The target was the C-terminal domain-containing microcin J25-processing protein McjB from Acidobacteriota: MGLLVFEAYVRLIAFDLYLRRGSFSALYERVRGCPVRIGVARLGSVERICAAVDLATIWYWKEVLCLQRSAATVCMLRKHGIPAELVIGAQSTPFKAHAWVEADGSVVNDKPYMPTKYTVLDRC

The starting binder was a nanobody: EVQLVESGGGLVQPGRSLTLSCAASGFTFDNNARGWYRQAPGKQRELVAAIVDTMSSYADSVKGRFTISRDNAKNSIYLQMNSLRPEDTALYYCAAVEIDGDETYWGQGTQVTVSS

The predicted pose of the binder on its target:
């Protein structure tokens, strides 16, 4: 749906600004402060919201980082009444760091094996 | 150009402490993960500790003895190594990568030797 893609695009811009003007800590605290909305009828599905973020990412004018995309997804899911967590992980070989979104115990915006590939550092 | 420079290694007796430092320069990104690796003679390089912002993880062999920390103002990370054992003897490297980045940057390493 076009309205979901527009909302996702706006959220990508907002978190881009957090990364450019703020820090990782500022972005992380903003995500921590996104509440799960209660009483929202006829919520969008996890799949529709994640697809909207994916489409917005394709039309973004520059590369969208996993942290930016995942922060937008979490806050968007929560606005639509869906509990979700931003997950930060690191792997040892090769040394990599990655961010993804979990909802209902599952990875929703990335490969399902993320928690087995990366050591989870924190969830918010 | 990204450069990582380790310091603080040396020869210490078992049970003593050391603090390793890694100063970074030339980063063009703020959202990075940092880590300490070690490689003992004849062994594979292993991750000892990793940090993103204030969130850290440790290899089981060093949990409770080692602490990684980060000072963003100095663009540096540290490894506080307490209760050192002979098996901690290794060349210690710091590493850095942008979150979601493809390129890992490495220092040249600092030697830690634990013997009586």
């Amino acid at each position: 749906m076009g309205l979901l893609v527009f909302e996702a695009y706006v959220r990508l811009i907002a978190f881009d600004l957090y990364l450019r003007r703020g820090s990782f800590s500022a972005l992380y605290e903003r995500v921590r402060g996104c509440p799960v909305r209660i009483g929202v009828a006829r919520l969008g599905s996890v799949e529709r919201i994640c697809a909207a973020v994916d489409l917005a990412t394709i039309w973004y004018w520059k590369e969208v980082l996993c942290l930016q995309r995942s922060a937008a997804t979490v806050c968007m899911l929560r606005k639509h009444g869906i509990p979700a967590e931003l997950v930060i992980g690191a792997q040892s070989t090769p040394f990599k760091a990655h961010a993804w979104v979990e909802a209902d115990g599952s990875v929703v915006n990335d490969k399902p094996y993320m928690p087995t590939k990366y050591t989870v550092l924190d969830r918010c | 150009e990204v450069q990582l420079v380790e310091s603080g290694g040396g020869l210490v007796q078992p049970g003593r402490s050391l603090t390793l430092s890694c100063a970074a320069s030339g980063f063009t990104f703020d959202n990075n993960a940092r880590g300490w690796y070690r490689q003992a003679p004849g062994k594979q390089r292993e991750l000892v500790a990793a940090i993103v912002d204030t969130m850290s993880s440790y290899a089981d062999s060093v949990k409770g003895r080692f602490t990684i920390s980060r000072d963003n103002a100095k663009n540096s990370i540290y490894l506080q190594m307490n209760s050192l054992r002979p098996e901690d003897t290794a060349l210690y490297y710091c590493a850095a990568v942008e979150i979601d980045g493809d390129e890992t940057y490495w220092g040249q390493g600092t030697q830690v030797t634990v013997s009586s």

The site spanned a helical region around target F24, strands bearing I88, K96 and L121, and a loop carrying F95. Binder CDR2 lay against target F24, I88 and L121, while CDR3 met target F95 through H98. Numbering is sequential along each chain, not by antibody convention. All structures and outcomes were computed predictions, untested by experiment.

## Mutant 1

Predicted affinity following S57->N turned out lower. Either CDR2 side chain only grazed target T119 and L121, and binder D30 gained a hydrogen bond to the target F24 backbone, so the contacts did not explain the loss.

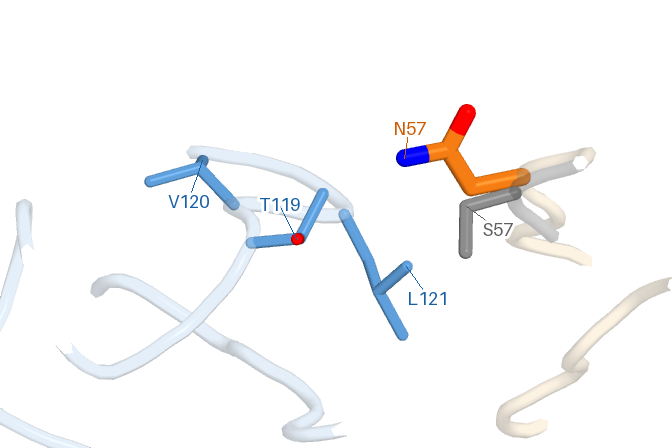
S57->N (old side chain gray, new orange) beside target T119, V120 and L121 (blue). The close-ups each come from a single predicted structure, whose polar contacts are dashed; some don't hold up in repeat predictions, and the text doesn't count them.

## Mutant 2

With M55->F and S56->F, predicted binding weakened greatly relative to the parent sequence, still the starting design. Binder F55 kept methionine's contacts with target F24, Y28 and D122 but exchanged I88 for L121. Binder position 56 lost its light contact with target L121.

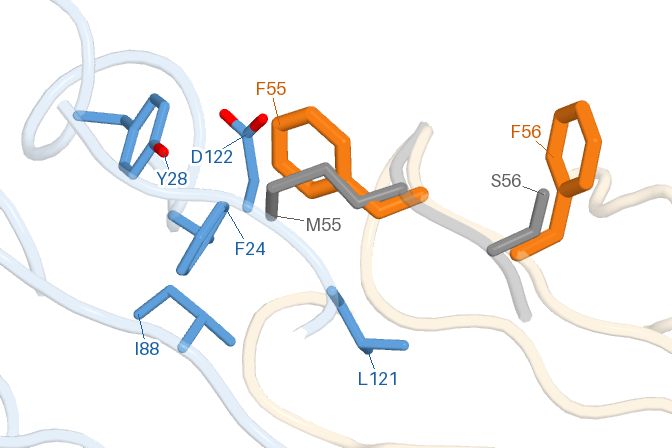
M55->F and S56->F with target F24, Y28, I88, L121 and D122.

## Mutant 3

Next came N31->Y and V52->I. They were predicted to help binding, and this mutant became the parent sequence. In CDR1, N31 had only brushed target L65 and L67. The tyrosine packed against target L19, G22, S23, F24 and L67 and hydrogen-bonded to the backbones of Y18, G22 and S23. Binder I52 kept valine's contacts with target F24, I88 and L121.

Nearby, binder F29 reached target R20, binder D30 bonded to the target F24 backbone, and binder D53 lost its bond to target S25. A large ring with a polar tip plausibly suited this mix of nonpolar surface and exposed backbone, although neither mutation was tested alone.

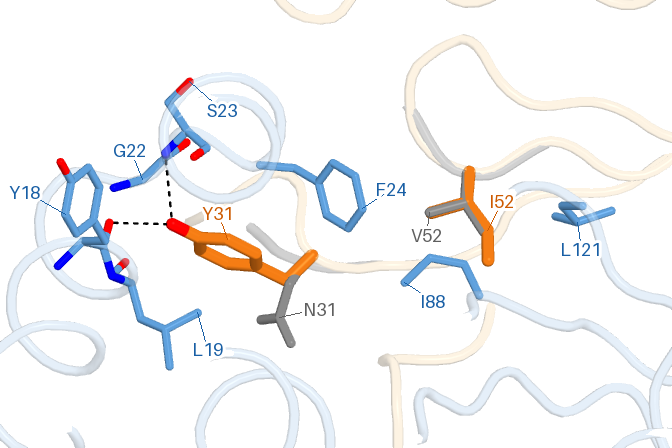
N31->Y and V52->I with target Y18, L19, G22, S23, F24, I88 and L121.

## Mutant 4

Modelled affinity after V97->A and E98->A was far lower. In CDR3, the shortened residue 97 kept target F95 but lost K96, while residue 98, previously without a stable contact, brushed target A97. Binder Y31 also lost its bonds to target Y18 and S23, suggesting that the disturbance spread beyond CDR3.

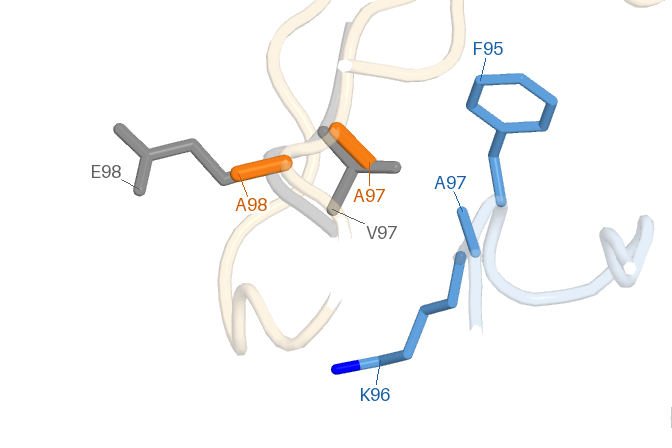
V97->A and E98->A with target F95, K96 and A97.

## Mutant 5

When M55->F and S56->F were tried on the current parent sequence, predicted binding improved, and both were kept. Binder F55 now retained target Y28, I88, L121 and D122 and gave up F24, while binder position 56 still only grazed target L121. Binder Y31 gained target L27, and binder A50 lost target F95. The contrast with mutant 2 suggested that binder Y31 and I52 provided a setting in which the pair fitted better.

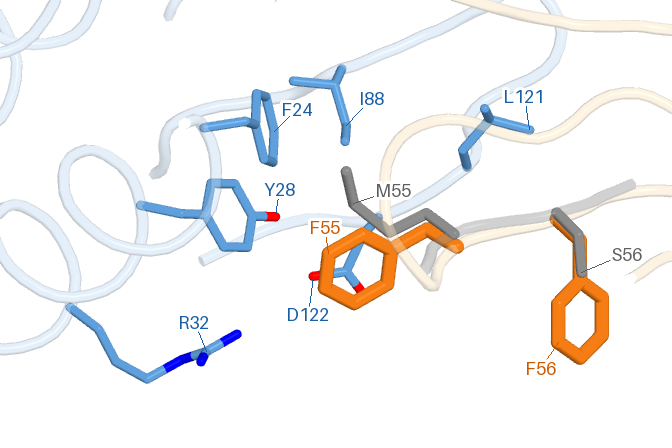
M55->F and S56->F with target F24, Y28, R32, I88, L121 and D122.

## Mutant 6

The next mutation was F29->S. It helped modelled binding and was carried forward. In this background, neither CDR1 residue made a lasting target contact, leaving the gain unexplained by the interface.

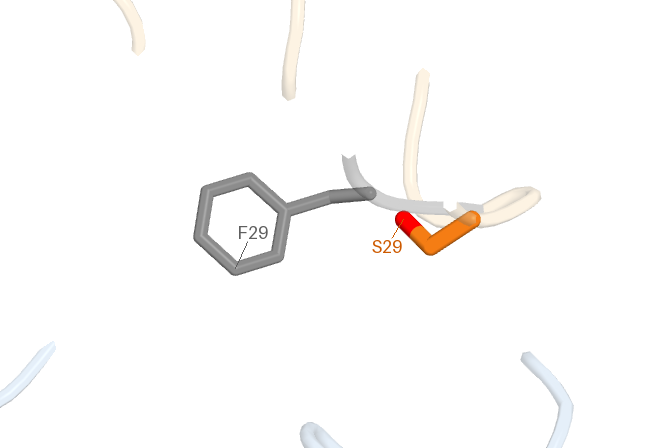
F29->S, with no target residue near enough to draw.

## Mutant 7

Computed affinity following Y31->L came out lower. Leucine kept target L19 and F24 but lost G22, S23, L27 and L67, along with the hydrogen bonds to the Y18 and S23 backbones. Hydrophobicity alone apparently could not replace tyrosine's reach and hydrogen bonding.

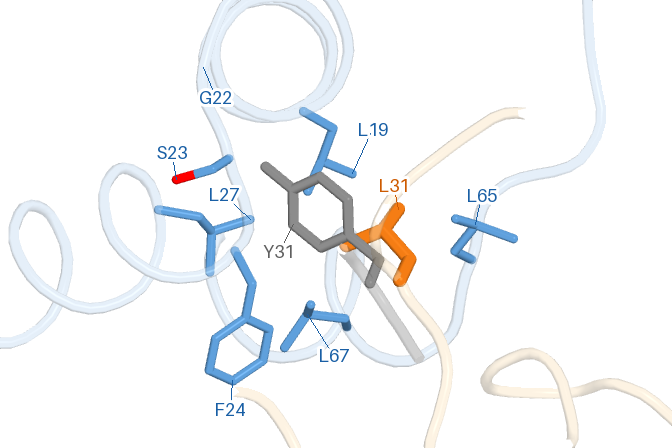
Y31->L with target L19, G22, S23, F24, L27 and L67.

## Mutant 8

For D30->N, the prediction was much weaker binding than for the parent sequence. Aspartate had rested on target S23 and F24 and bonded to the F24 backbone, whereas asparagine merely skimmed G22. Binder Y31 also lost target L27, and binder I99 lost target L67. The carboxylate may have accepted the backbone hydrogen bond better than a neutral amide of similar size.

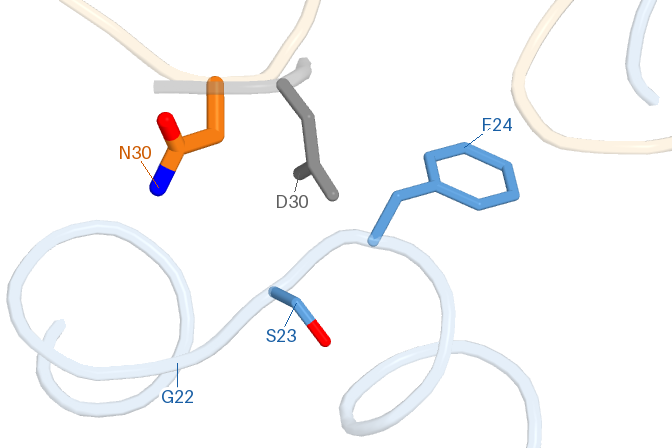
D30->N with target G22, S23 and F24.

## Mutant 9

F56->M followed. It made little difference to predicted binding and was not kept. Both side chains only grazed target L121, suggesting that an aromatic ring was unnecessary here. A new contact between binder S29 and target G22 brought no evident benefit.

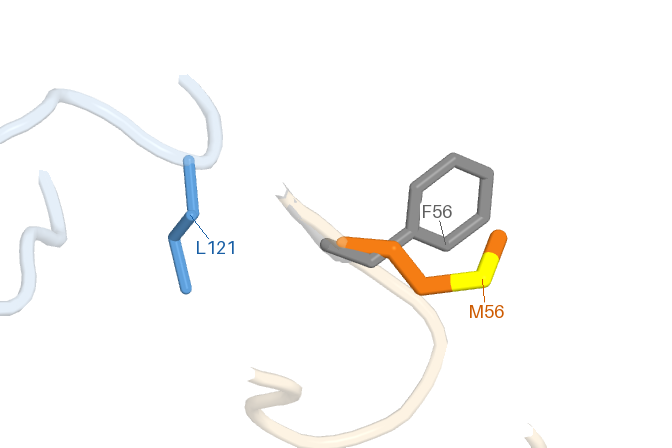
F56->M beside target L121.

## Mutant 10

Expected affinity after I52->D and I99->V fell sharply, and the binder could not be placed reliably. Binder I52 had packed against target F24, I88 and L121, and binder I99 against target F24, L67 and A97. Burying a charge in the first patch, underfilling the second, or both could have been responsible.

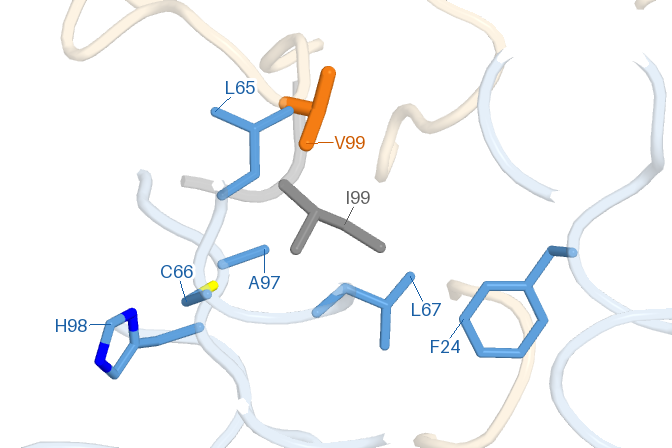
I99->V, overlaid on the parent's pose, with target F24, L67, A97 and H98.

## Mutant 11

With I51->S and V97->I, modelled binding was far weaker than for the parent sequence, and no dependable pose emerged. Binder I51 had scarcely touched target L121, so serine may instead have disturbed the nanobody's own packing. Isoleucine may have crowded target F95 and K96, where binder V97 had fitted.

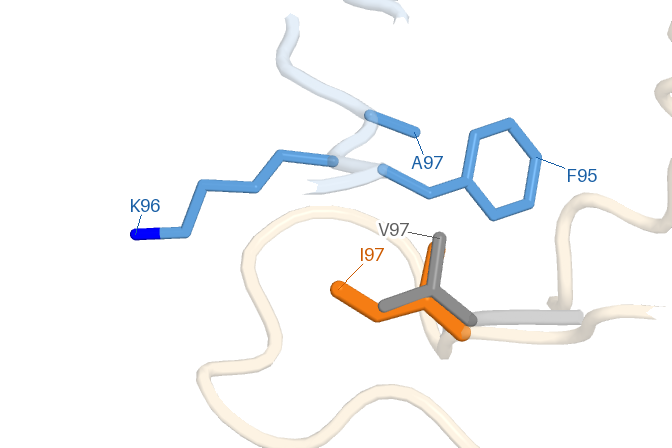
V97->I with target F95, K96 and A97.

## Mutant 12

Y31->L was then paired with T104->Y. Together they hurt predicted binding severely and left the pose uncertain. Binder T104 had packed against target F95 and bonded to its backbone. Leucine alone had cost less in mutant 7, suggesting that a bulky ring at binder position 104 added to the damage.

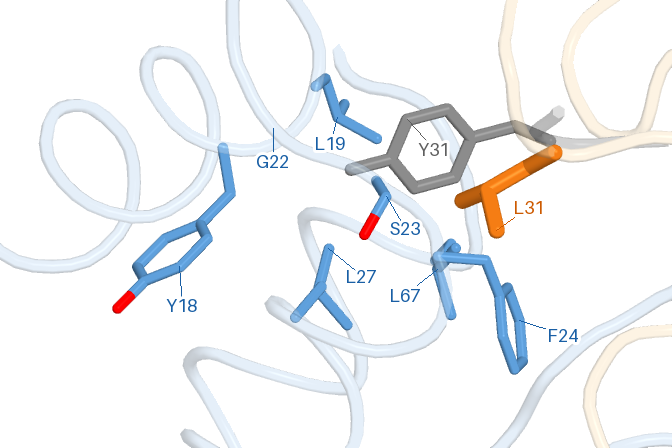
Y31->L, overlaid on the parent's pose, with target Y18, L19, S23 and F24.

## Mutant 13

Predicted affinity following S57->F was far lower, with no trustworthy placement of the binder. Serine had only brushed target T119 and L121. Since asparagine had also lost ground, this position appeared to favor a small side chain.

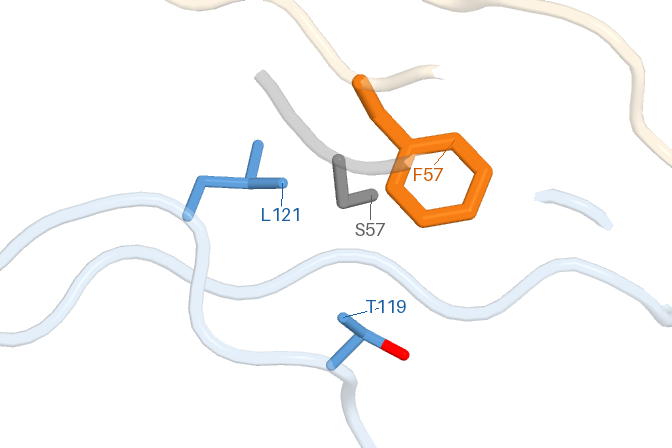
S57->F with target T119 and L121.

## Mutant 14

G35->Y with I52->L greatly weakened computed binding relative to the parent sequence, and the binding mode was unresolved. Binder G35 had lain just beside target F95, perhaps leaving no room for a ring. Leucine's different branching may also have fitted target F24, I88 and L121 less well.

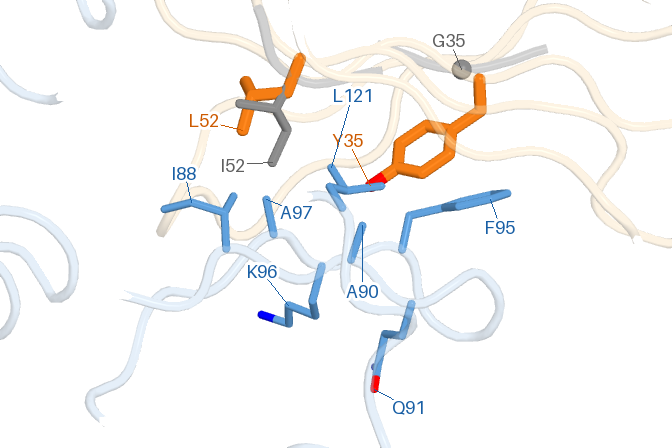
G35->Y and I52->L with target I88, A90, F95 and L121.

## Mutant 15

The next pair was D30->T and D53->V. It was predicted to hurt binding badly and gave no reliable complex. Both aspartates had contacted target F24. Removing the binder D30 carboxylate was a plausible cause, as in mutant 8, but the two effects were not separated.

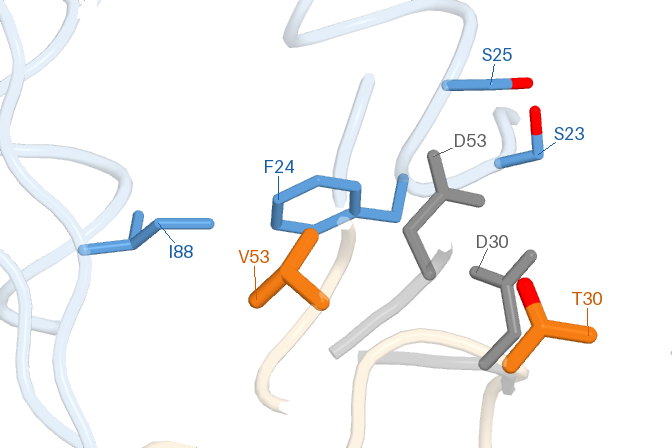
D30->T and D53->V, overlaid on the parent's pose, with target S23, F24, S25 and I88.

## Mutant 16

Modelled affinity after I51->Y and D102->E dropped steeply, without a credible pose. Binder D102 had formed a salt bridge with target K96, and the longer glutamate may have misplaced the charge. Alternatively, tyrosine may have strained CDR2 at position 51, which had hardly engaged the target.

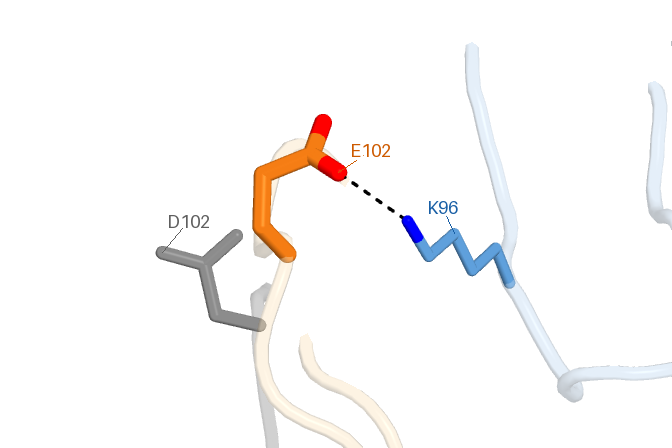
D102->E beside target K96.

## Mutant 17

With D30->E and D53->L, predicted binding weakened relative to the parent sequence. Binder E30 met target G22 instead of S23 and F24 and lost the backbone bond, suggesting that length mattered as well as charge. Binder L53 kept target F24 and added I88, but binder I52 lost both and gained target A90.

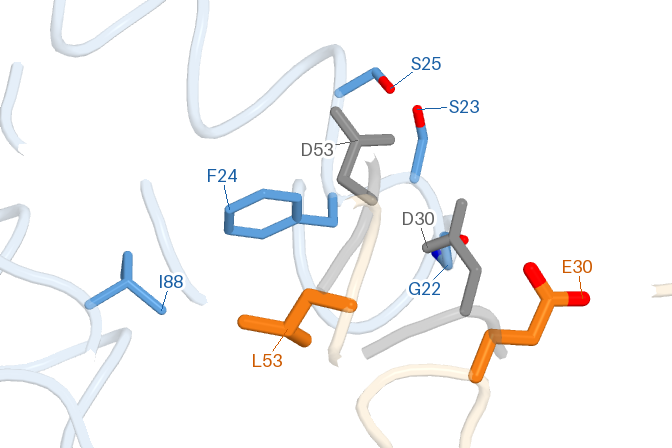
D30->E and D53->L with target G22, S23, F24, S25 and I88.

## Final design and target preferences

The best design was mutant 6, which carried F29->S, N31->Y, V52->I, M55->F and S56->F and was predicted to bind far better than the start: EVQLVESGGGLVQPGRSLTLSCAASGFTSDYNARGWYRQAPGKQRELVAAIIDTFFSYADSVKGRFTISRDNAKNSIYLQMNSLRPEDTALYYCAAVEIDGDETYWGQGTQVTVSS

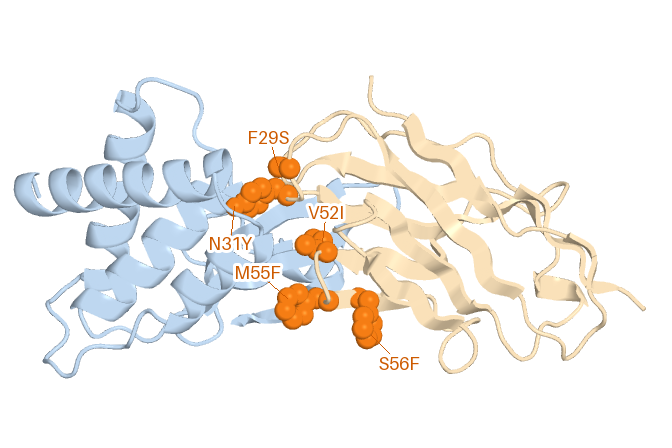
The final complex, with the target pale blue, the binder pale orange and mutated side chains as orange spheres.

The predictions favored aspartate at binder position 30 and tyrosine at 31, engaging the backbone and nonpolar surface around target Y18 through F24. In CDR2, they favored hydrophobic I52 and F55 against target I88 and L121, although both arrived with partner mutations. Binder A33, Y37, A95, V97 and T104 surrounded target F95. Binder I99 packed against target F24, L67 and A97, binder D100 bonded to the target C66 and A97 backbones, and binder D102 paired with target K96.

In the binder, the predictions disfavored replacing D30, reducing Y31 to leucine or enlarging S57. Less certainly, because these were tested only in pairs, they disfavored charge at 52, bulk at 35 or 104, and changes to I51, V97, I99 or D102.